Our target is the DUF6471 domain-containing protein from Thiomonas, possibly one domain of a longer chain, and our binder is a minibinder of 90 residues. What does this surface ask of a partner?

The target's sequence: MLRNERNPGSADGRQAIDWEREARRIIKSLMVRHDCSAKRLSLLLELQGIEIESRALSNRINRGTFSFAFFLQIARCLNVDKVDVRAISRQ

The starting design's sequence: SEEEEEDEELTREAGNFAISVMESLSKSYGIELSEKQQAIFVKNGVKLLKKMQGKSHASALSKLLSLFFKVAAGEEEIDLEEILSMPNAN

A model of the two together, with the target as the first chain:
């Protein structure tokens, strides 16, 4: 019976770039560099008219599926003019 | 107007992000882009990112990688629709 042992999936970070993990890492590194918690970031976003609770914000960041527009709104809140994209740079 | 001001800020921030990605990719792959190639990458990268605002950030990063290799290969006229239709780069 070899039909299909459960193959746990081929998303191996060693052989393919995990873009969602990289997206998560970039934004989390910005938050650490700017000493900004998810709670503080949600308040900053709210001041710009973007309503999101800190738990929902944290979950959205952790999934790594947030939009580029959303990333830019966060970058504006943190006054970021440059990002360090390291996981992309190591293939 | 306020909409024009927001679009100008979006363009600037997309440009800063594209430059950061370009620099990281050049370092990672050991590929030096000429000044002309850098300008081509950034100009097209901004157009890509603005078209992809509603798409995932991860997908935008993948498309910027595809753009980088096309520019590094010497392409000057970039077909953005081709890049947008590609699967995520590895």
């Amino acid at each position: 019976m070899l039909r299909n042992e459960r193959n746990p999936g081929s998303a191996d970070g060693r052989q393919a770039i995990d873009w969602e993990r990289e997206a998560r890492r970039i934004i989390k590194s910005l938050m650490v560099r700017h000493d900004c918690s998810a709670k503080r970031l949600s308040l900053l976003l709210e001041l710009q008219g973007i309503e999101i609770e800190s738990r929902a914000l944290s979950n959205r960041i952790n999934r790594g599926t947030f939009s580029f527009a959303f990333f830019l709104q966060i970058a504006r809140c943190l006054n970021v003019d440059k990002v360090d994209v390291r996981a992309i740079s190591r293939q | 107007s306020e909409e024009e001001e927001e679009d100008e800020e979006l363009t600037r921030e997309a440009g800063n992000f594209a430059i950061s990605v370009m620099e990281s990719l050049s370092k990672s792959y050991g590929i030096e882009l000429s000044e002309k190639q850098q300008a081509i990458f950034v100009k097209n990268g901004v157009k890509l990112l603005k078209k992809m605002q509603g798409k995932s950030h991860a997908s935008a990063l993948s498309k910027l990688l595809s753009l980088f290799f096309k520019v590094a290969a010497g392409e000057e006229e970039i077909d953005l629709e081709e890049i947008l239709s590609m699967p995520n780069a590895n």

How does the starting design sit? Two of its helices do most of the work. Helix 1 lays F17 against the target's F68, F71 and V83, while S20 and S24 hydrogen-bond through their side chains to the target's backbone at V83 and V85. Near the start of that helix, the binder's E13 forms a salt bridge with the target's R76. Helix 3 brings A58, L61, S62 and L65 to the target's W19, and H57 reaches A23, F66, F68 and F71. Just before helix 3, a loop pairs backbone to backbone with the target at Q53 and K55. So the target offers a greasy, aromatic-rich face with a positive charge at one edge.

Everything here, structures and outcomes alike, is probably a sensible guess by a computer model; none of it has been measured. Each design below changes the best design so far.

## E6S, early in helix 1

Does E6S, which trades an acid for a small polar side chain, give the target a stronger partner than the best design so far? No, the prediction is an equivalent one, so the starting design stays in place. E6 only grazes the target's R76, and S6 has no lasting contact at all. Elsewhere, the binder's L61 picks up a contact with V85. Perhaps so light a touch has little to lose.

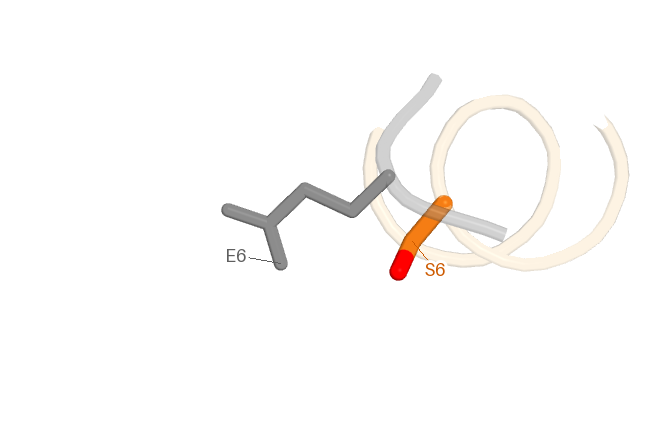
E6S on the binder, with the old side chain in gray and the new one in orange; no target residue, which would be blue, is close enough to be drawn. These views use one predicted model apiece and draw its polar contacts as dashes; the text counts only contacts that most of the models share.

## L65E, on helix 3

What should we expect for target engagement when L65E puts an acid where a greasy side chain was? Probably much weaker engagement, and the swap is dropped. L65 rests against the target's W19, a large aromatic residue. With E65, the model cannot settle on a dependable placement, so we have no new contacts to read. A likely reason is that a charged side chain is a poor match for the greasy surface leucine was covering.

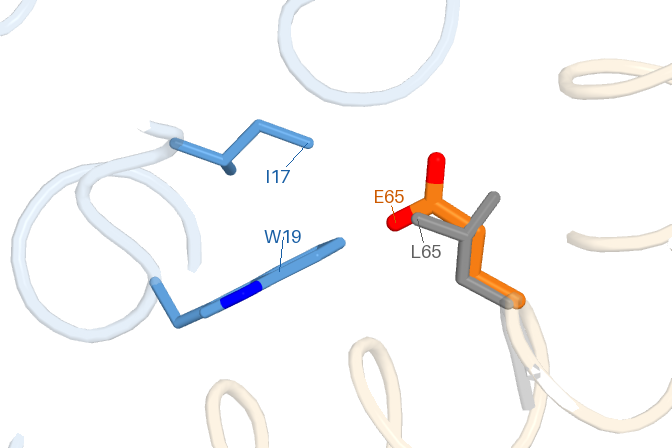
L65E laid onto the earlier design's pose, with the target's I17 and W19.

## A89M, near the end of the chain

How does A89M, a much longer side chain in the closing loop, affect how well the binder recognises the target? Recognition looks essentially the same in the prediction, and the best design so far is unchanged. A89 makes a hydrogen bond to W19 through its own backbone. M89 gives that up and lies against the target's R14 and Q15 instead. One contact seems to pay for the other.

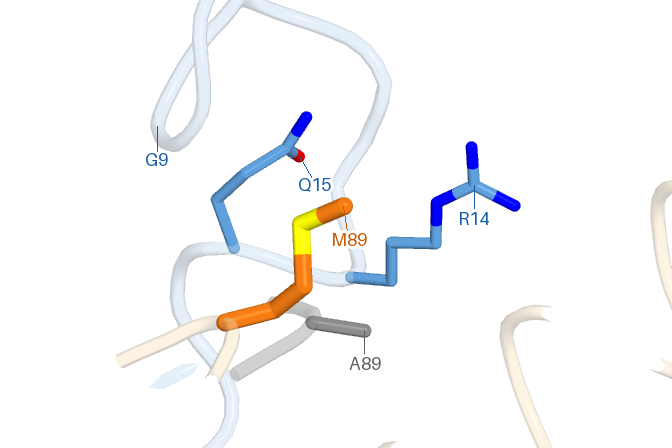
A89M with the old binder laid onto the new pose, beside the target's G9, R14 and Q15.

## S62R, in the middle of helix 3

If we make S62R, swapping a small side chain for a long, positively charged one, do we lose affinity? Yes, predicted affinity falls a long way, and S62 stays. The serine is snug against the target's W19. Once arginine replaces it, the modelled complex is no longer reliable enough to show where the new side chain goes. The added bulk and charge probably do not suit a place that serine fills neatly.

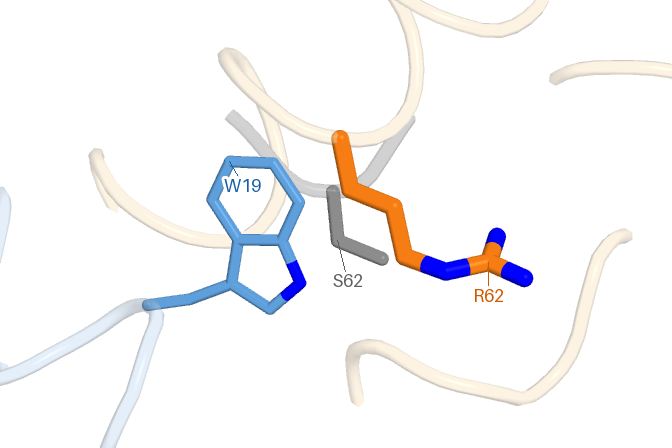
S62R on the binder, facing the target's W19.

## A89L, back in the closing loop

We return to position 89, this time with a branched, greasy side chain. Is A89L a stronger partner for the target? No, it is predicted to be an equivalent one, and A89 is kept. The backbone hydrogen bond to W19 disappears again, and L89 does little more than brush I17. Other parts of the binder gain: S24 hydrogen-bonds to D84, Y29 meets A87, and L61 meets V85. These gains may offset the loss, much as methionine's new contacts seemed to.

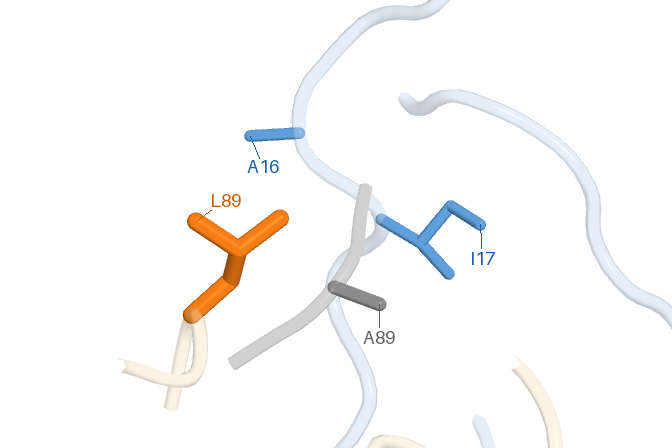
A89L with the old binder laid onto the new pose, near the target's A16 and I17.

## E23Q + S62K, on helices 1 and 3

Now two swaps together: E23Q removes a negative charge from helix 1, and S62K places a positive one on helix 3. What happens to target engagement? It is probably much weaker, so neither swap is carried forward. E23 has no lasting contact with the target to begin with, whereas S62 lies against W19. The model gives no trustworthy pose for the pair. Since S62R alone also does badly, the lysine is the likelier culprit, but this design cannot separate the two.

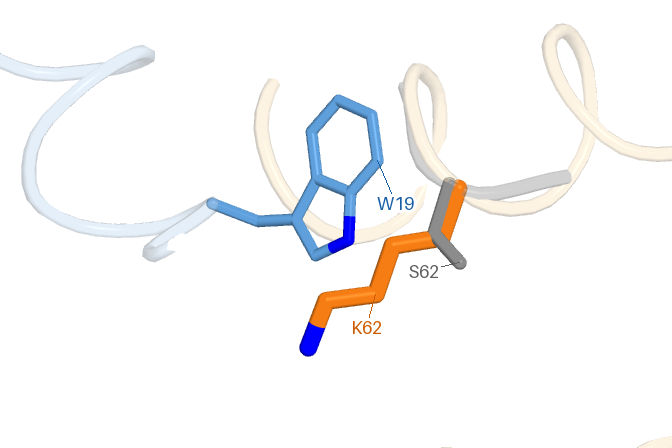
S62K laid onto the earlier design's pose, with the target's W19.

## E13A, at the charged edge

What does E13A, which cuts an acidic side chain back to a stub, do to recognition? Recognition suffers in the prediction, plainly though not drastically, and E13 remains. This glutamate is the one in the salt bridge with the target's R76. Alanine carries no charge, so it cannot form that bridge, and the modelled placement becomes uncertain too. Losing the partner for R76 is the simplest explanation.

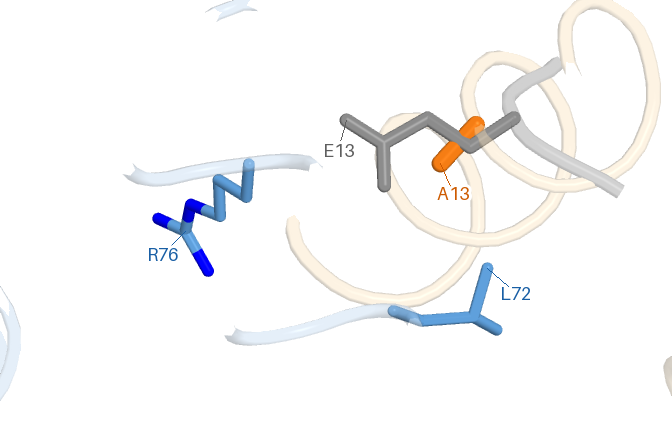
E13A on the binder, with the target's L72 and R76.

## E6Y, early in helix 1 again

Serine was tolerated at position 6. If we make E6Y, placing a large aromatic ring there, do we lose affinity? Yes, affinity is predicted to fall, and E6 is retained. The old side chain only skims R76, and the new one has no placement we can rely on. Loss of charge cannot be the whole story, because serine lacks the charge as well. Tyrosine's size may be the trouble, though the contacts do not show it.

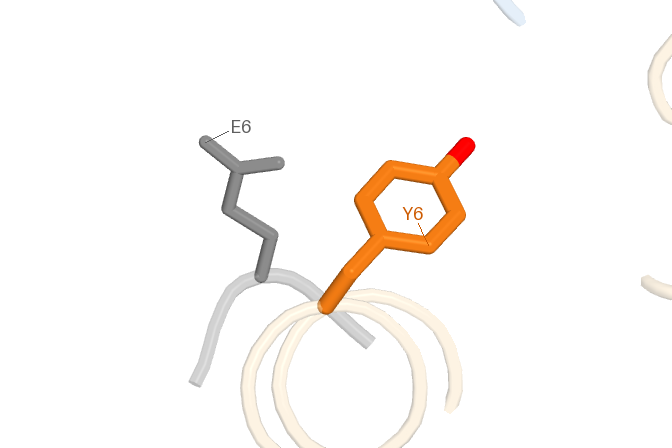
E6Y on the binder, where no target residue is close enough to be drawn.

## A60V, on helix 3

A60 sits in helix 3 without a steady contact of its own. Does A60V, a slightly larger greasy side chain, make a stronger partner for the target? Yes, a stronger one by prediction, and this becomes the best design so far. V60 now reaches the target's F68. Y29 also gains a contact with A87, and L61 gains one with V85. The extra greasy surface probably suits an aromatic neighbour.

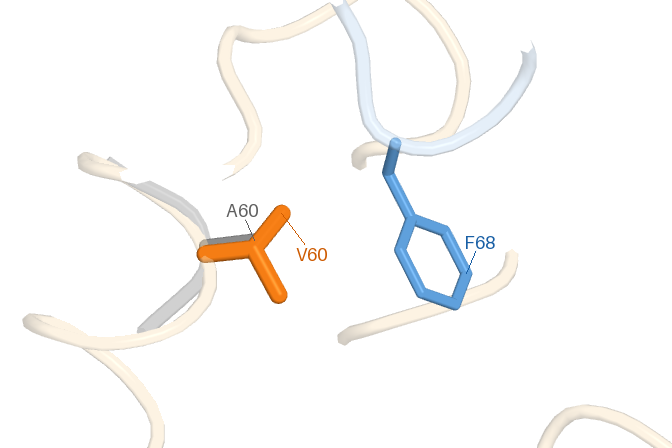
A60V on the binder, next to the target's F68.

## E13F + G54L, at the charged edge and in the loop

This design builds on V60. E13F exchanges an acid for an aromatic ring, and G54L adds a bulky side chain to the loop before helix 3. What follows for target engagement? Probably much weaker engagement, and both swaps are left behind. In the current pose E13 lies lightly against L72 and R76, and G54 just reaches S67. Neither replacement can be placed with confidence. Phenylalanine, like alanine, cannot offer R76 a negative charge, which may be part of the cost, but the share due to G54L stays unknown.

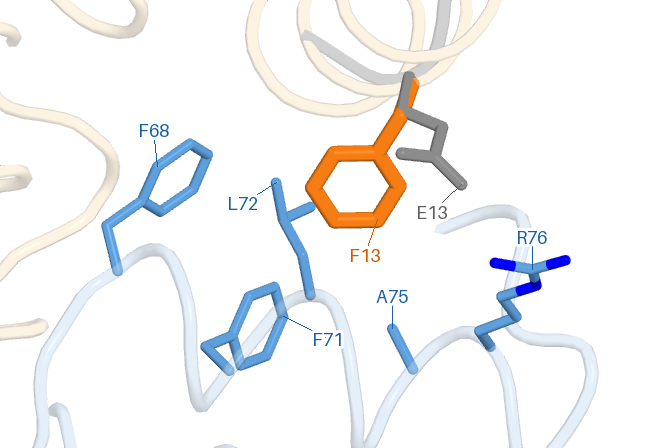
E13F laid onto the earlier design's pose, among the target's F68, F71, L72, A75 and R76.

## H57Y, at the start of helix 3

Position 57 faces the heart of the aromatic patch. How does H57Y change recognition of the target? Recognition improves in the prediction, and Y57 joins V60 in the best design so far. Histidine already touches A23, F66, F68 and F71. Tyrosine keeps all four and adds I26, while the backbone pairing with F66 holds. Farther off, the binder's E9 forms a salt bridge with R76. A larger, less polar side chain seems a better match for these greasy neighbours.

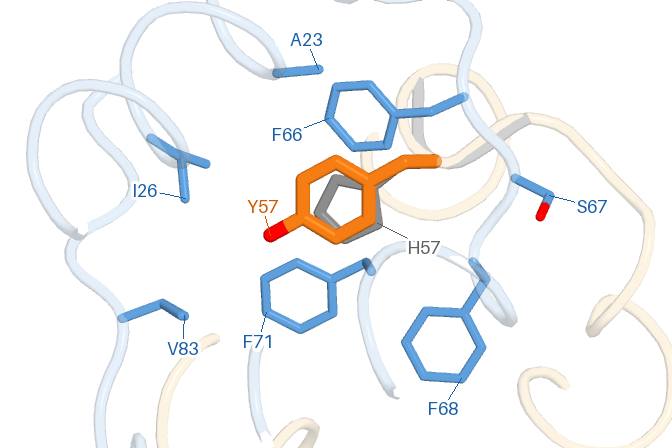
H57Y on the binder, surrounded by the target's A23, I26, F66, S67, F68, F71 and V83.

## V21R + Y29F, along helix 1

V21R puts a positive charge on helix 1, and Y29F removes a single hydroxyl group farther along it. If we make both, do we lose affinity? No, affinity is predicted to hold about level, and the earlier residues stay. V21 grazes V85 and Y29 lies against I88; after the swaps, neither position has a steady contact. The binder also takes up a different pose. The contacts do not tell us how the level is kept, nor what each swap contributes.

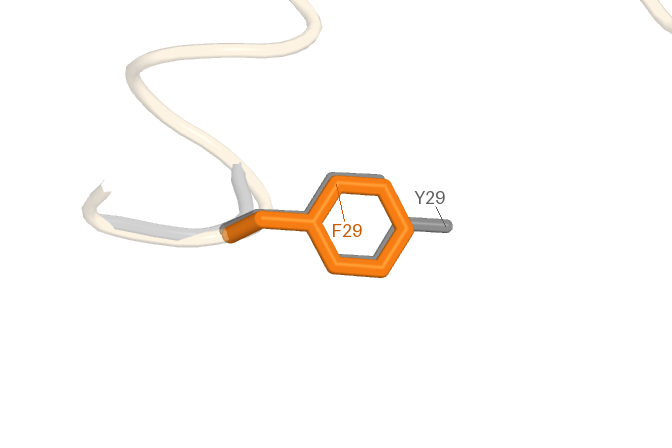
Y29F with the old binder laid onto the new pose; no target residue is close enough to be drawn.

## N90Q, the last residue

Does N90Q, which lengthens the final side chain by one carbon, give the target a stronger partner? No, an equivalent one is predicted, and N90 stays. Asparagine has no steady contact here, and glutamine merely skims R14 and I17. Such a light touch, from a side chain with the same chemistry, probably adds little.

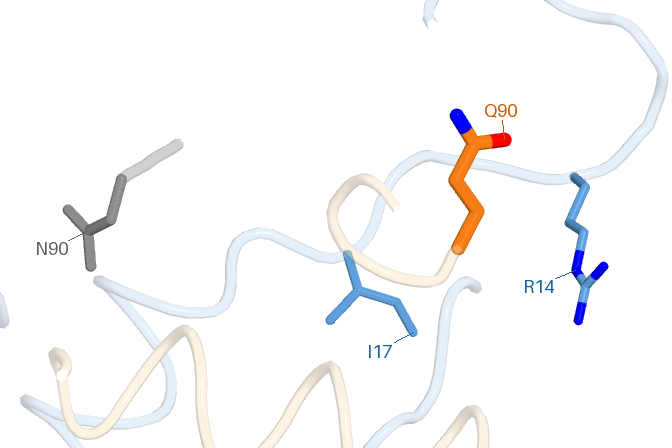
N90Q with the old binder laid onto the new pose, near the target's R14 and I17.

## K55V + Y57L, where the loop meets helix 3

K55V replaces a positive charge with a small greasy side chain, and Y57L replaces the aromatic ring with a branched one. What do the two do to target engagement? Probably much stronger engagement, and both are carried forward with V60. Yet the contacts look thinner. L57 keeps A23, F66 and F71 but gives up I26 and F68. V60 loses F68, S62 loses W19, and S20 loses K82. The backbone pairings at 55 and 57 survive. Greasier side chains may suit this region, but the listed contacts do not explain so large a gain, and the credit cannot be divided.

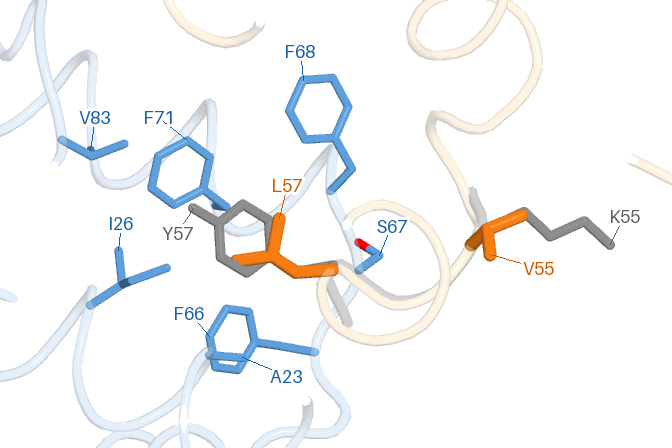
K55V and Y57L on the binder, with the target's A23, I26, F66, S67, F68, F71 and V83.

## S28A, late in helix 1

How does S28A, which removes a small polar group, affect recognition? Recognition looks essentially the same in the prediction, so S28 stays. The serine lightly touches V85, R86 and A87, and alanine keeps only the touch on A87. Contacts this slight are probably not what holds the complex together.

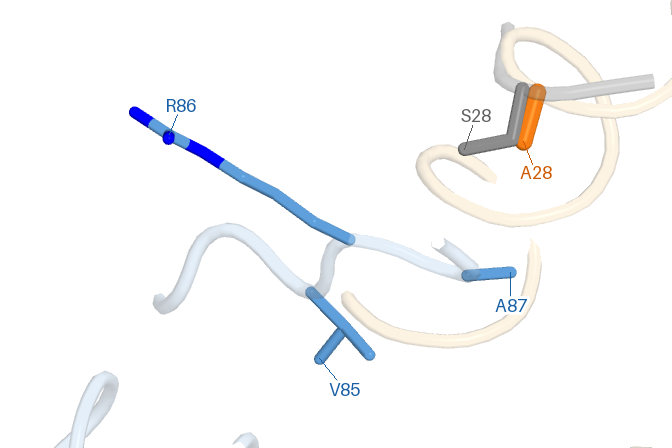
S28A on the binder, beside the target's V85, R86 and A87.

## Y29F, on its own

Y29F came with V21R before; now it stands alone, on a changed background. Do we lose affinity? Yes, predicted affinity falls heavily, and Y29 is kept. The tyrosine rests against A87, while phenylalanine finds no steady contact and the binder's pose shifts. The two side chains differ only by a hydroxyl group, so that group may matter in this setting. Why the earlier pair held level is not something the contacts explain.

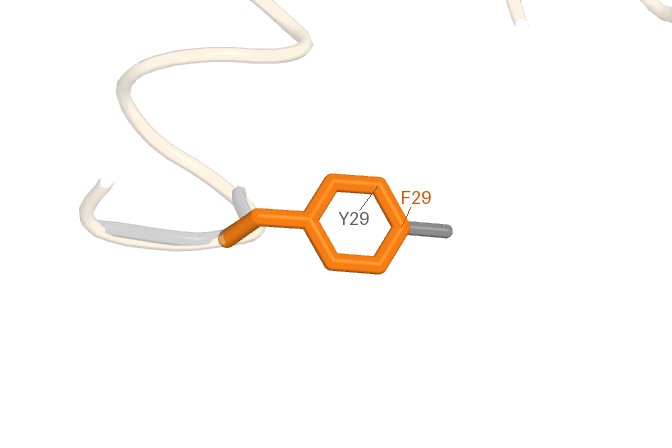
Y29F alone, with the old binder laid onto the new pose; no target residue is close enough to be drawn.

## V55I, in the loop

Is V55I, one carbon larger and just as greasy, a stronger partner for the target? No, the model expects an equivalent one, and V55 remains. Both residues keep the backbone pairing with F68. The extra carbon brings no new contact, which fits the level result.

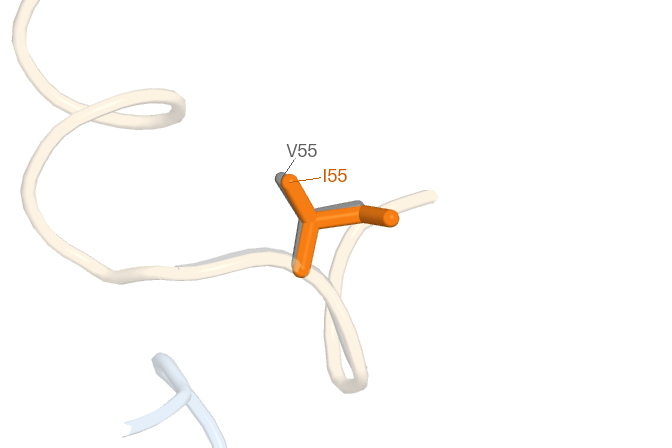
V55I on the binder, where no target residue is close enough to be drawn.

## Where the design ends up

Which design is best overall? It is the one carrying K55V, H57L and A60V, predicted to bind far better than the starting design, with a confidently modelled interface.

The final design's sequence: SEEEEEDEELTREAGNFAISVMESLSKSYGIELSEKQQAIFVKNGVKLLKKMQGVSLASVLSKLLSLFFKVAAGEEEIDLEEILSMPNAN

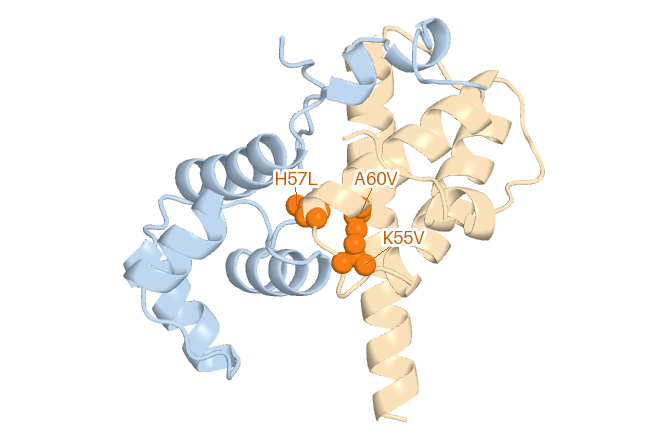
The whole final complex, with the target in pale blue, the binder in pale orange, and the side chains that differ from the start as orange spheres.

## What this target wants from a binder

What do the predictions favor? On helix 3, they favor a greasy residue at 65 to cover the target's W19, and a small one at 62. Glutamate at 65 and arginine at 62 are both costly, and lysine at 62 fares badly too, though only alongside E23Q. At 57, greasy side chains look better than histidine; tyrosine shows this alone, while leucine arrives with K55V. At 60, valine beats alanine, even though its contact with F68 does not last into the final design. In the loop, valine and isoleucine serve equally at 55, where the backbone pairing with F68 persists throughout.

On helix 1, an acid at 13 is favored to answer the target's R76. Alanine there is worse, and phenylalanine, tried together with G54L, is much worse. Tyrosine at 29 is the safer choice in the final setting, though its replacement was tolerated earlier in company with V21R. F17, S20, S24, L49, A58 and L61 also carry the modelled interface, but none has been swapped, so their importance is inferred from contacts alone.

The edges are more forgiving. Positions 28, 89 and 90 accept the changes tried, and position 6 accepts serine but not tyrosine. What to avoid, then, is charge or bulk against W19, and the loss of the acid that faces R76.